# Reshaping a nanobody interface, substitution by substitution

The starting design is a nanobody with no reliably predicted way of sitting on its target, a multi-ubiquitin domain-containing protein. All structures and outcomes here come from comparing computed models, with nothing measured.

Target: MTEKHEHEHEHEHEHEHEHGKKLNHFFVDAKKYETAQTALTGAEIKAIAGVAANYQLFLEEEGDNPDKAIGDGEAVNLAERVKHFFAVPPATFGA

Starting nanobody: DVQLVESGGGLVQPGGSLRLSCAASGFTSSIAAMGWFRQAPGKEREFIGSIQWLDDTTFYAVSEKGRFTISRDNSKNTLYLQMNSLRPEDTAVYYCAAKVVVKGGKESDYWGQGTLVTVSS

Structure prediction before any mutation:
């Protein structure tokens, strides 16, 4: 009938945190990607997203600030907030 | 807002060399590429070459092959044009241009005021 051990109805602690480590999420061209790393370089972000190496990666900035170009060797923190990127083909002049 | 200021133009003898500079200021973190153009009197503006801001890949118009070199200094957001073996037909106003990625992934072009190069014997 009954159980000697009344267990809690306690929420098992912030369910989103129960696998021990948070995965960091980011978006490239509106598609979601995940990583356990706290930071990735622009080249690594493009590789994960399947973006051609010669595309220019941009980070969407808040408010009126222009979006920021991310260099291939530039590390981007992914743990502090969810970040949204997009990639554009190489710019052309004269063609 | 990006602002471009060219400098380094002047009078030079045929066969001589000049180095032009273009200083970029304002919201330069959104620059995707920069390039050089020129306009001789009575002619249309002519593309010289460009450089990708991401990886320094350069592209030159066929007519400028071998005499002109584009480079930059990322720490100063400065674009350079090294011009060698100058000829009278290189006389023109030289313009710096930038392609800037604005909100929504759209590109906007920004232009400097130009710097005059005169090649005269």
């Amino acid at each position: 009938m009954t159980e000697k051990h009344e267990h809690e109805h306690e929420h098992e602690h912030e369910h989103e945190h129960e696998h021990g480590k948070k995965l960091n999420h980011f978006f490239v061209d509106a598609k979601k990607y995940e990583t356990a790393q706290t930071a990735l370089t622009g080249a690594e972000i493009k590789a994960i997203a399947g973006v051609a190496a010669n595309y220019q990666l941009f980070l969407e900035e808040e408010g009126d600030n222009p979006d920021k170009a991310i260099g291939d060797g530039e590390a981007v923190n992914l743990a502090e907030r969810v970040k949204h990127f997009f990639a554009v083909p190489p710019a052309t002049f004269g063609a | 807002d990006v602002q471009l200021v060219e400098s380094g133009g002047g009078l030079v003898q045929p066969g001589g060399s000049l180095r032009l500079s273009c200083a970029a200021s304002g919201f330069t973190s959104s620059i995707a590429a920069m390039g050089w153009f020129r306009q001789a009197p009575g002619k249309e503006r002519e593309f010289i070459g460009s450089i990708q801001w991401l990886d320094d890949t350069t592209f030159y118009a066929v007519s400028e092959k071998g005499r002109f070199t584009i480079s930059r200094d990322n720490s100063k957001n400065t674009l350079y044009l090294q011009m060698n073996s100058l000829r009278p037909e290189d006389t023109a106003v030289y313009y710096c241009a930038a392609k800037v990625v604005v909100k929504g992934g759209k590109e906007s072009d920004y232009w400097g005021q130009g710097t005059l190069v005169t090649v005269s014997s």

Residues are numbered sequentially along each chain, without an antibody numbering scheme. Each mutant is built on the running best, initially the starting design, and compared with it.

## 1. Ser30→Met, Lys99→Phe, Gly105→Phe

Is the mutant with Ser30→Met, Lys99→Phe and Gly105→Phe predicted to bind more poorly than the running best? Yes, it is. The substitutions add hydrophobic bulk to the binding loops CDR1 and CDR3, but neither design has a dependable pose, so contacts cannot explain the drop.

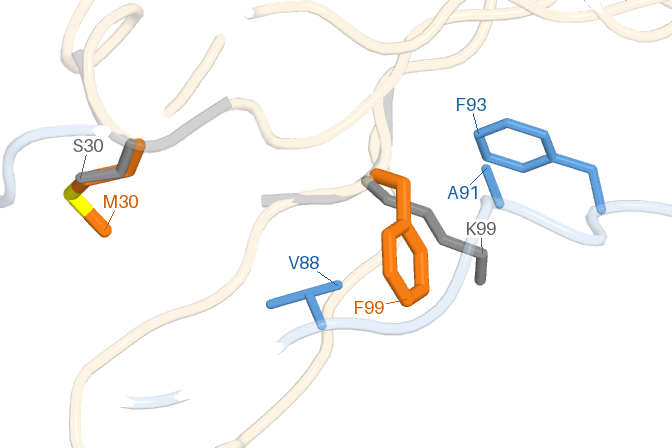
Lys99→Phe and Ser30→Met, with the old binder laid onto the new pose, old side chains in gray, new ones in orange, and target Val88, Ala91 and Phe93 in blue. Only one of the repeated predictions is pictured each time, with dashes for its possible hydrogen bonds; the description keeps to bonds found in a majority of the models.

## 2. Phe27→Leu, Gln52→Ile, Ala97→Arg

If we swap in Phe27→Leu, Gln52→Ile and Ala97→Arg, does the predicted hold change? Yes, it weakens. CDR1 loses an aromatic ring, CDR2 loses a polar amide and CDR3 gains a large charged group. The placement stays uncertain, leaving the cause unclear.

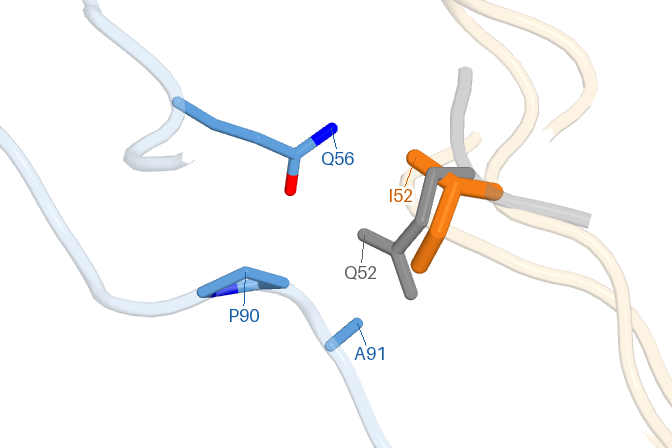
Gln52→Ile, with target Gln56, Pro90 and Ala91.

## 3. Ser30→His

Is Ser30→His deleterious to predicted binding? No, it is about neutral. Replacing a small hydroxyl side chain in CDR1 with an imidazole ring does not settle the pose, and the starting design remains the running best.

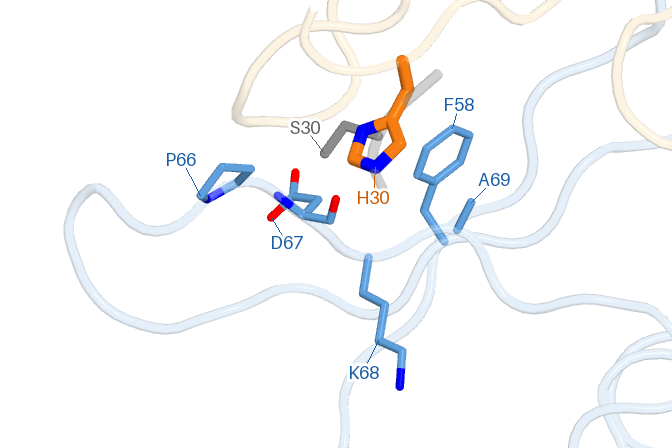
Ser30→His, with target Phe58, Pro66 and Asp67.

## 4. Phe27→Leu, Leu54→Glu, Lys99→His

Is the nanobody expected to bind better with Phe27→Leu, Leu54→Glu and Lys99→His? No, worse. CDR1 loses a ring, CDR2 gains an acid and CDR3 gives up a dependable positive charge. There are still no trustworthy contacts to interpret.

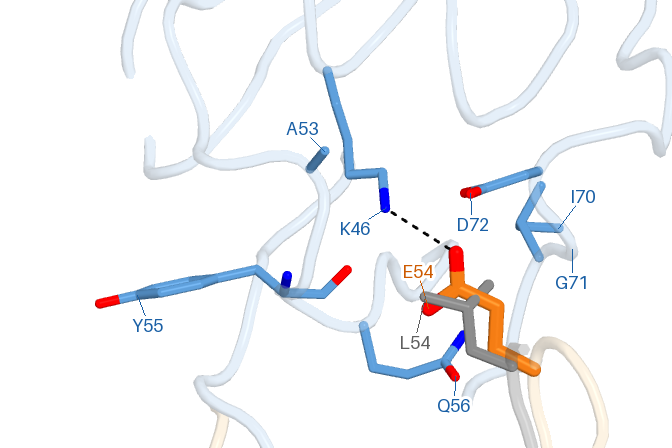
Leu54→Glu, with target Lys46, Gln56 and Asp72.

## 5. Ala32→Thr, Glu107→Arg

Do Ala32→Thr and Glu107→Arg improve predicted affinity? Yes, it improves, and both enter the running best.

A defined pose emerges, with CDR1's Thr32 against target Phe58 and CDR3's Arg107 against target Val88, both strand residues. Reversing a negative charge may suit a site with several acids nearby, but this mutant cannot separate the two substitutions.

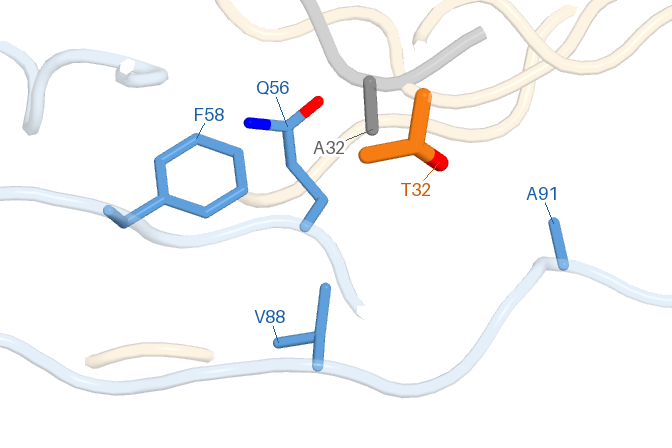
Ala32→Thr, with target Gln56, Phe58, Val88 and Ala91.

## 6. Gly35→Thr

Would a colleague be justified in expecting poorer binding from Gly35→Thr? Yes, the prediction is far poorer. Gly35, at the end of CDR1, only grazes target Phe93, and with threonine the pose becomes uncertain. There may be no room for a branched side chain beside that ring.

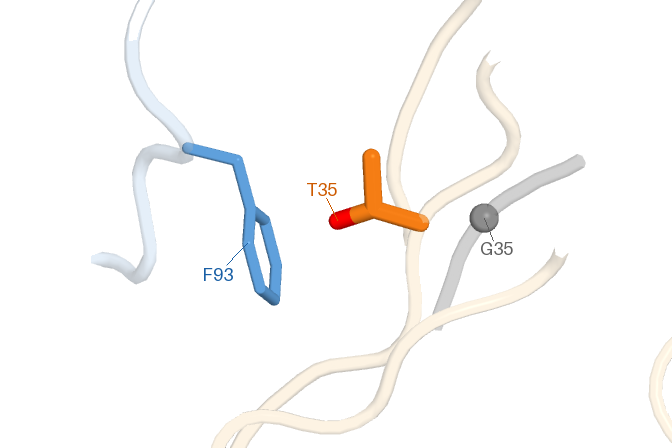
Gly35→Thr, with target Phe93.

## 7. Ser30→His, Ala97→Gly

With Ser30→His and Ala97→Gly, does the modelled binder hold on any differently? Not really, and neither is kept.

Binder Ser30 only brushes the target, whereas His30 rests on target Phe58 and hydrogen-bonds to the Asp67 backbone. Binder position 97 skims target Phe93 either way. Binder Thr32 and the Ile31 backbone gain hydrogen bonds to target Gln56, while Thr32 shifts from target Phe58 to Ala91. Binder Lys99 loses its bond to the target's Thr92 backbone. The gains and losses appear to cancel.

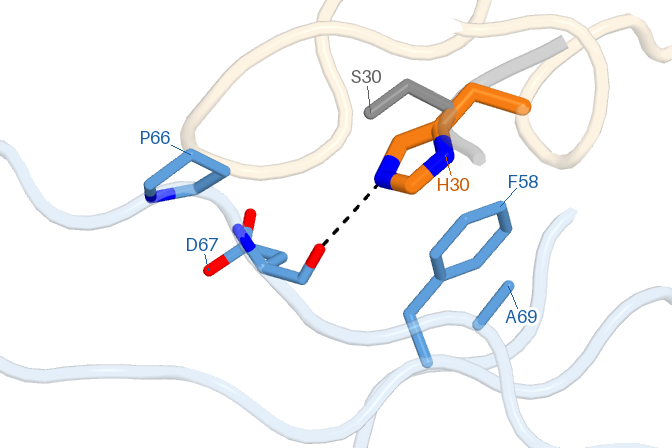
Ser30→His, with target Phe58, Pro66, Asp67 and Ala69.

## 8. Leu54→Gln

Does Leu54→Gln harm predicted binding? Yes, severely. Leu54 in CDR2 lies against target Asn54 and Gln56, and the mutant has no settled pose. Those neighbours are polar, yet leucine's nonpolar shape seems to fit them better than another amide does.

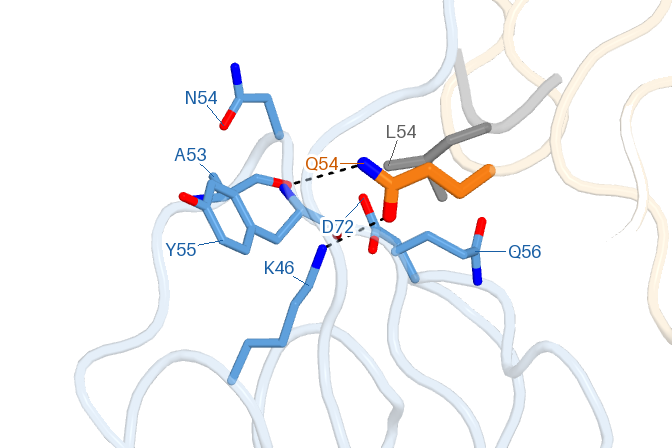
Leu54→Gln, with target Asn54, Tyr55 and Gln56.

## 9. Lys99→Trp

Does the modelled nanobody bind better with Lys99→Trp? No, far worse. Lys99 in CDR3 nestles against target Ala91 and Phe93 and hydrogen-bonds to the Thr92 backbone. With tryptophan the pose is unresolved, probably because a broad, rigid ring cannot stand in for a slender chain with a charged tip.

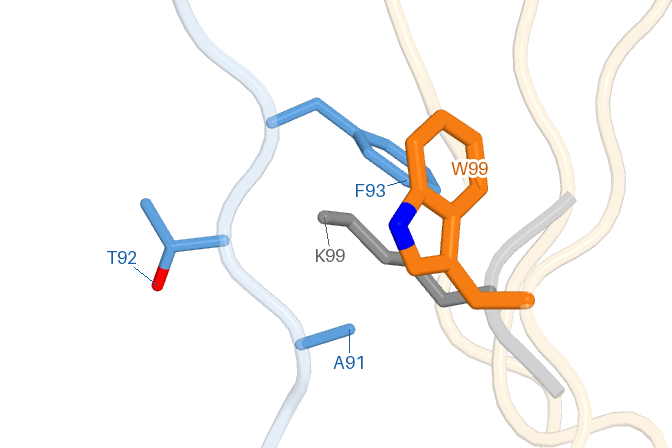
Lys99→Trp, with target Ala91, Thr92 and Phe93.

## 10. Ser29→Pro, Ala33→Val

Can Ser29→Pro and Ala33→Val raise the computed affinity? No, it drops, and the placement becomes unreliable. In CDR1, Ser29 lightly touches target Ala69 and Ala33 sits against target Phe93. Proline could constrain the loop, or valine could crowd the ring, but neither is tested alone.

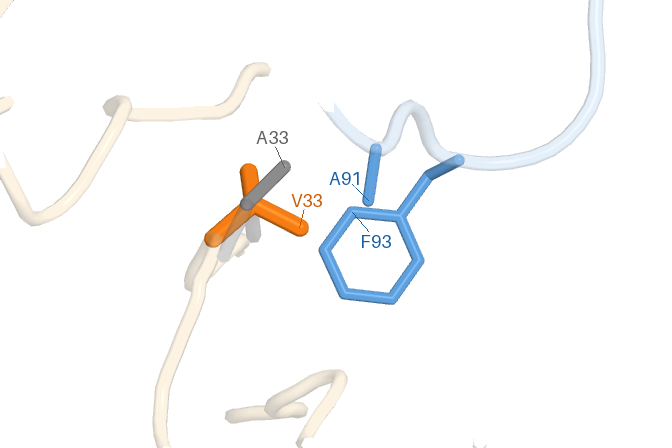
Ala33→Val, with target Ala91 and Phe93.

## 11. Lys103→Glu

Is the Lys103→Glu mutant predicted to bind less well than the running best? Yes, far less well.

Lys103 in CDR3 hydrogen-bonds to the backbone of target Glu61, Gly63 and Asn65 and forms a salt bridge with target Asp67. Glutamate's side chain cannot donate those bonds and is probably repelled by this acidic loop. No dependable pose remains.

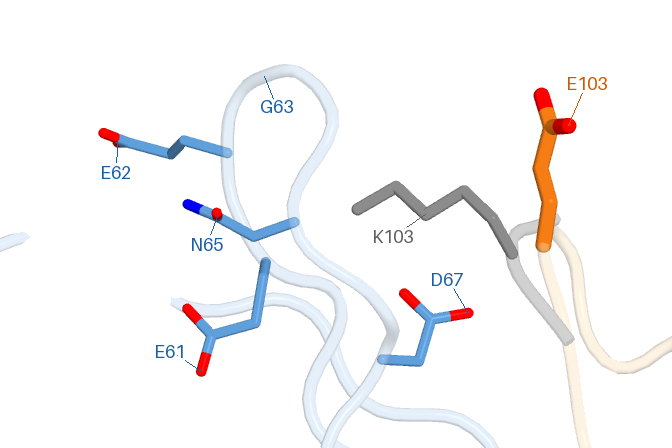
Lys103→Glu, with target Glu61, Gly63, Asn65 and Asp67.

## 12. Val101→Ala, Gly104→Arg, Asp109→Val

If we introduce Val101→Ala, Gly104→Arg and Asp109→Val into CDR3, does the predicted grip change? Yes, it loosens, and the pose becomes uncertain.

Beforehand, binder Val101 contacts target Phe58, Phe86 and Val88, binder Gly104 grazes target Asp67, and binder Asp109 has no consistent target partner. These contacts do not reveal which substitution is responsible.

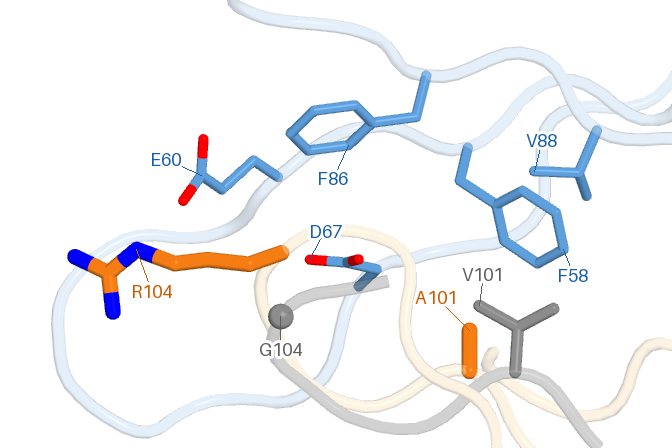
Val101→Ala and Gly104→Arg, with target Phe58, Glu60, Asp67 and Phe86.

## 13. Thr32→Ala, Val101→Ala, Gly104→Arg

Are Thr32→Ala, Val101→Ala and Gly104→Arg deleterious to predicted binding? No, they are highly advantageous together, and all three enter the running best.

Binder Arg104 forms a salt bridge with target Glu60, leans on Phe86 and makes a backbone hydrogen bond to Asp67. The smaller binder Ala101 keeps target Phe58 but trades Phe86 and Val88 for Asp67. Binder position 32, alanine once more, exchanges contact with target Phe58 for a backbone hydrogen bond to Gln56. Elsewhere, binder Gln52 bonds to target Gln56, binder Leu54 trades target Asn54 for Ala69, and binder Ala97 settles against target Phe93.

Mutant 12 shares two of these substitutions, so the difference lies in restoring Ala32, retaining Asp109, or both.

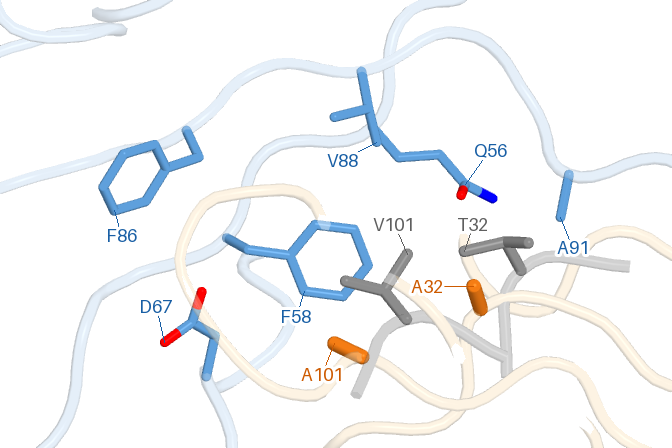
Val101→Ala and Thr32→Ala, with target Gln56, Phe58, Asp67 and Phe86.

## 14. Arg107→Ser

Is binding predicted to be better with Arg107→Ser? No, far worse. Binder Arg107 stretches across target Val88 and Ala91, hydrogen-bonding to Gln56 and the Pro89 backbone. Serine makes no lasting contact, presumably because it is too short. Binder Phe47 also leaves target Phe93.

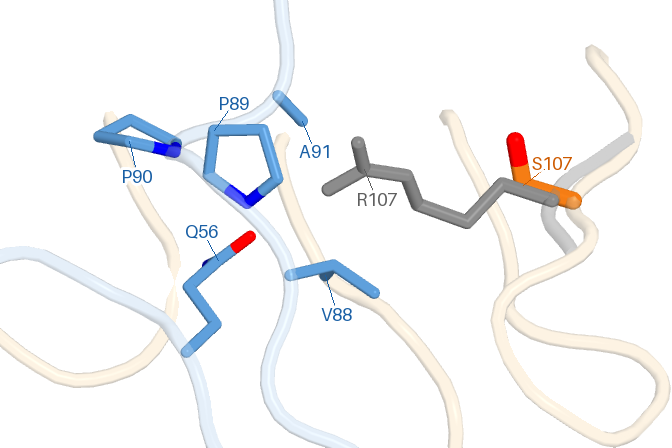
Arg107→Ser, with target Gln56, Val88, Pro89 and Ala91.

## 15. Ser50→Arg

Does Ser50→Arg improve the expected affinity? Yes, and it joins the running best.

Ser50 in CDR2 rests only on target Phe93. Arginine keeps that contact, adds target Thr92 and hydrogen-bonds to the Ala91 backbone. Its longer reach apparently outweighs the lost contact between binder Phe47 and target Phe93.

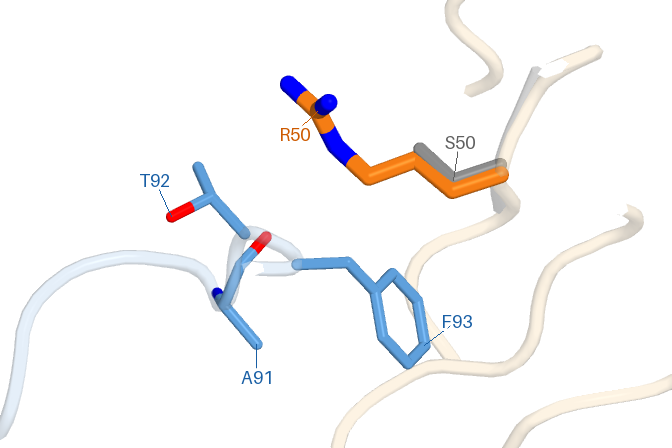
Ser50→Arg, with target Ala91, Thr92 and Phe93.

## 16. Ser30→Gly, Lys103→Arg, Arg107→Ala

Should we expect poorer binding from Ser30→Gly, Lys103→Arg and Arg107→Ala? Yes, the prediction is far poorer, with no reliable pose.

Binder Ser30 loses the hydroxyl that by now bonds to the target's Asp67 backbone. Arginine keeps binder Lys103's charge but may fit the acidic loop differently. Mutant 14 makes shortening Arg107 a likely contributor, though the other two could also matter.

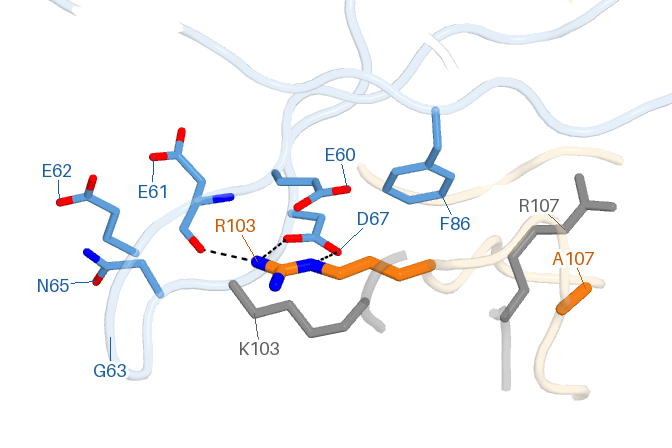
Lys103→Arg and Arg107→Ala, with target Glu61, Gly63, Asn65 and Phe86.

## 17. Arg50→Ser, Gln52→Gly

Do Arg50→Ser and Gln52→Gly alter the modelled hold? Yes, it weakens greatly.

Binder Ser50 retains only target Phe93. Glycine removes binder Gln52's contact with target Pro90 and its hydrogen bonds to target Gln56 and the Ala91 backbone. Binder Ala101 also parts from target Asp67. The drop exceeds mutant 15's gain, suggesting that Gln52 makes its own contribution.

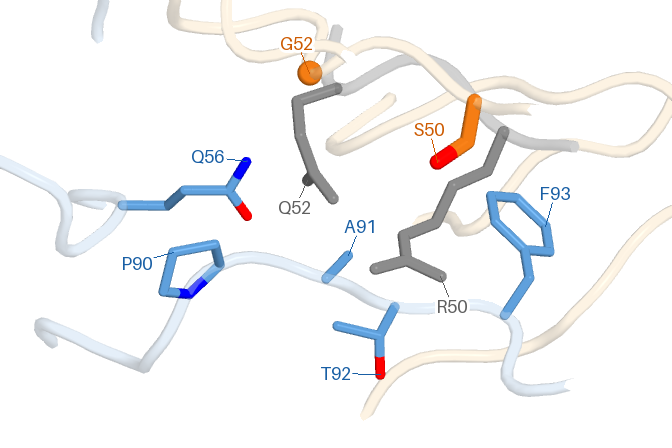
Arg50→Ser and Gln52→Gly, with target Gln56, Pro90, Ala91 and Phe93.

## What this target wants

The overall best is mutant 15, which has a confidently modelled interface and is predicted to bind far better than the start. It carries Ser50→Arg, Val101→Ala, Gly104→Arg and Glu107→Arg.

Final nanobody: DVQLVESGGGLVQPGGSLRLSCAASGFTSSIAAMGWFRQAPGKEREFIGRIQWLDDTTFYAVSEKGRFTISRDNSKNTLYLQMNSLRPEDTAVYYCAAKVAVKRGKRSDYWGQGTLVTVSS

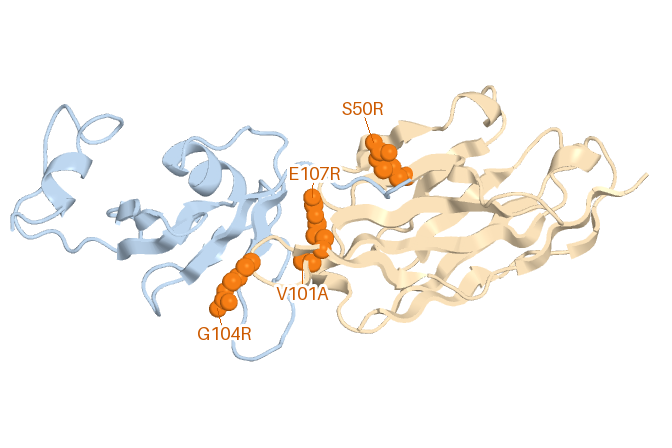
The final complex, with the target in pale blue, the binder in pale orange and side chains that differ from the start as orange spheres.

At the target's acidic loop, Glu60 to Asp67, the predictions favor positive hydrogen-bond donors: binder Lys103 for the backbone and Arg104 for a salt bridge. Binder Ser30 and the Val102 backbone add bonds to target Asp67.

Along target Val88 to Phe93, they favor long side chains that both pack and donate hydrogen bonds: binder Arg50, Gln52, Lys99 and Arg107. Binder Leu54 adds nonpolar contact with target Gln56 and Ala69.

Between these anchors, the favored design stays small. Binder Ala33, Gly35 and Ala97 appear to leave room for target Phe93, which also meets binder framework Phe37. Binder Ala32 and Ala101 are supported only as a set with Arg104.

The predictions argue against adding bulk at binder positions 35 or 99, making 54 polar, reversing the charge at 103, or shortening 50, 52 or 107.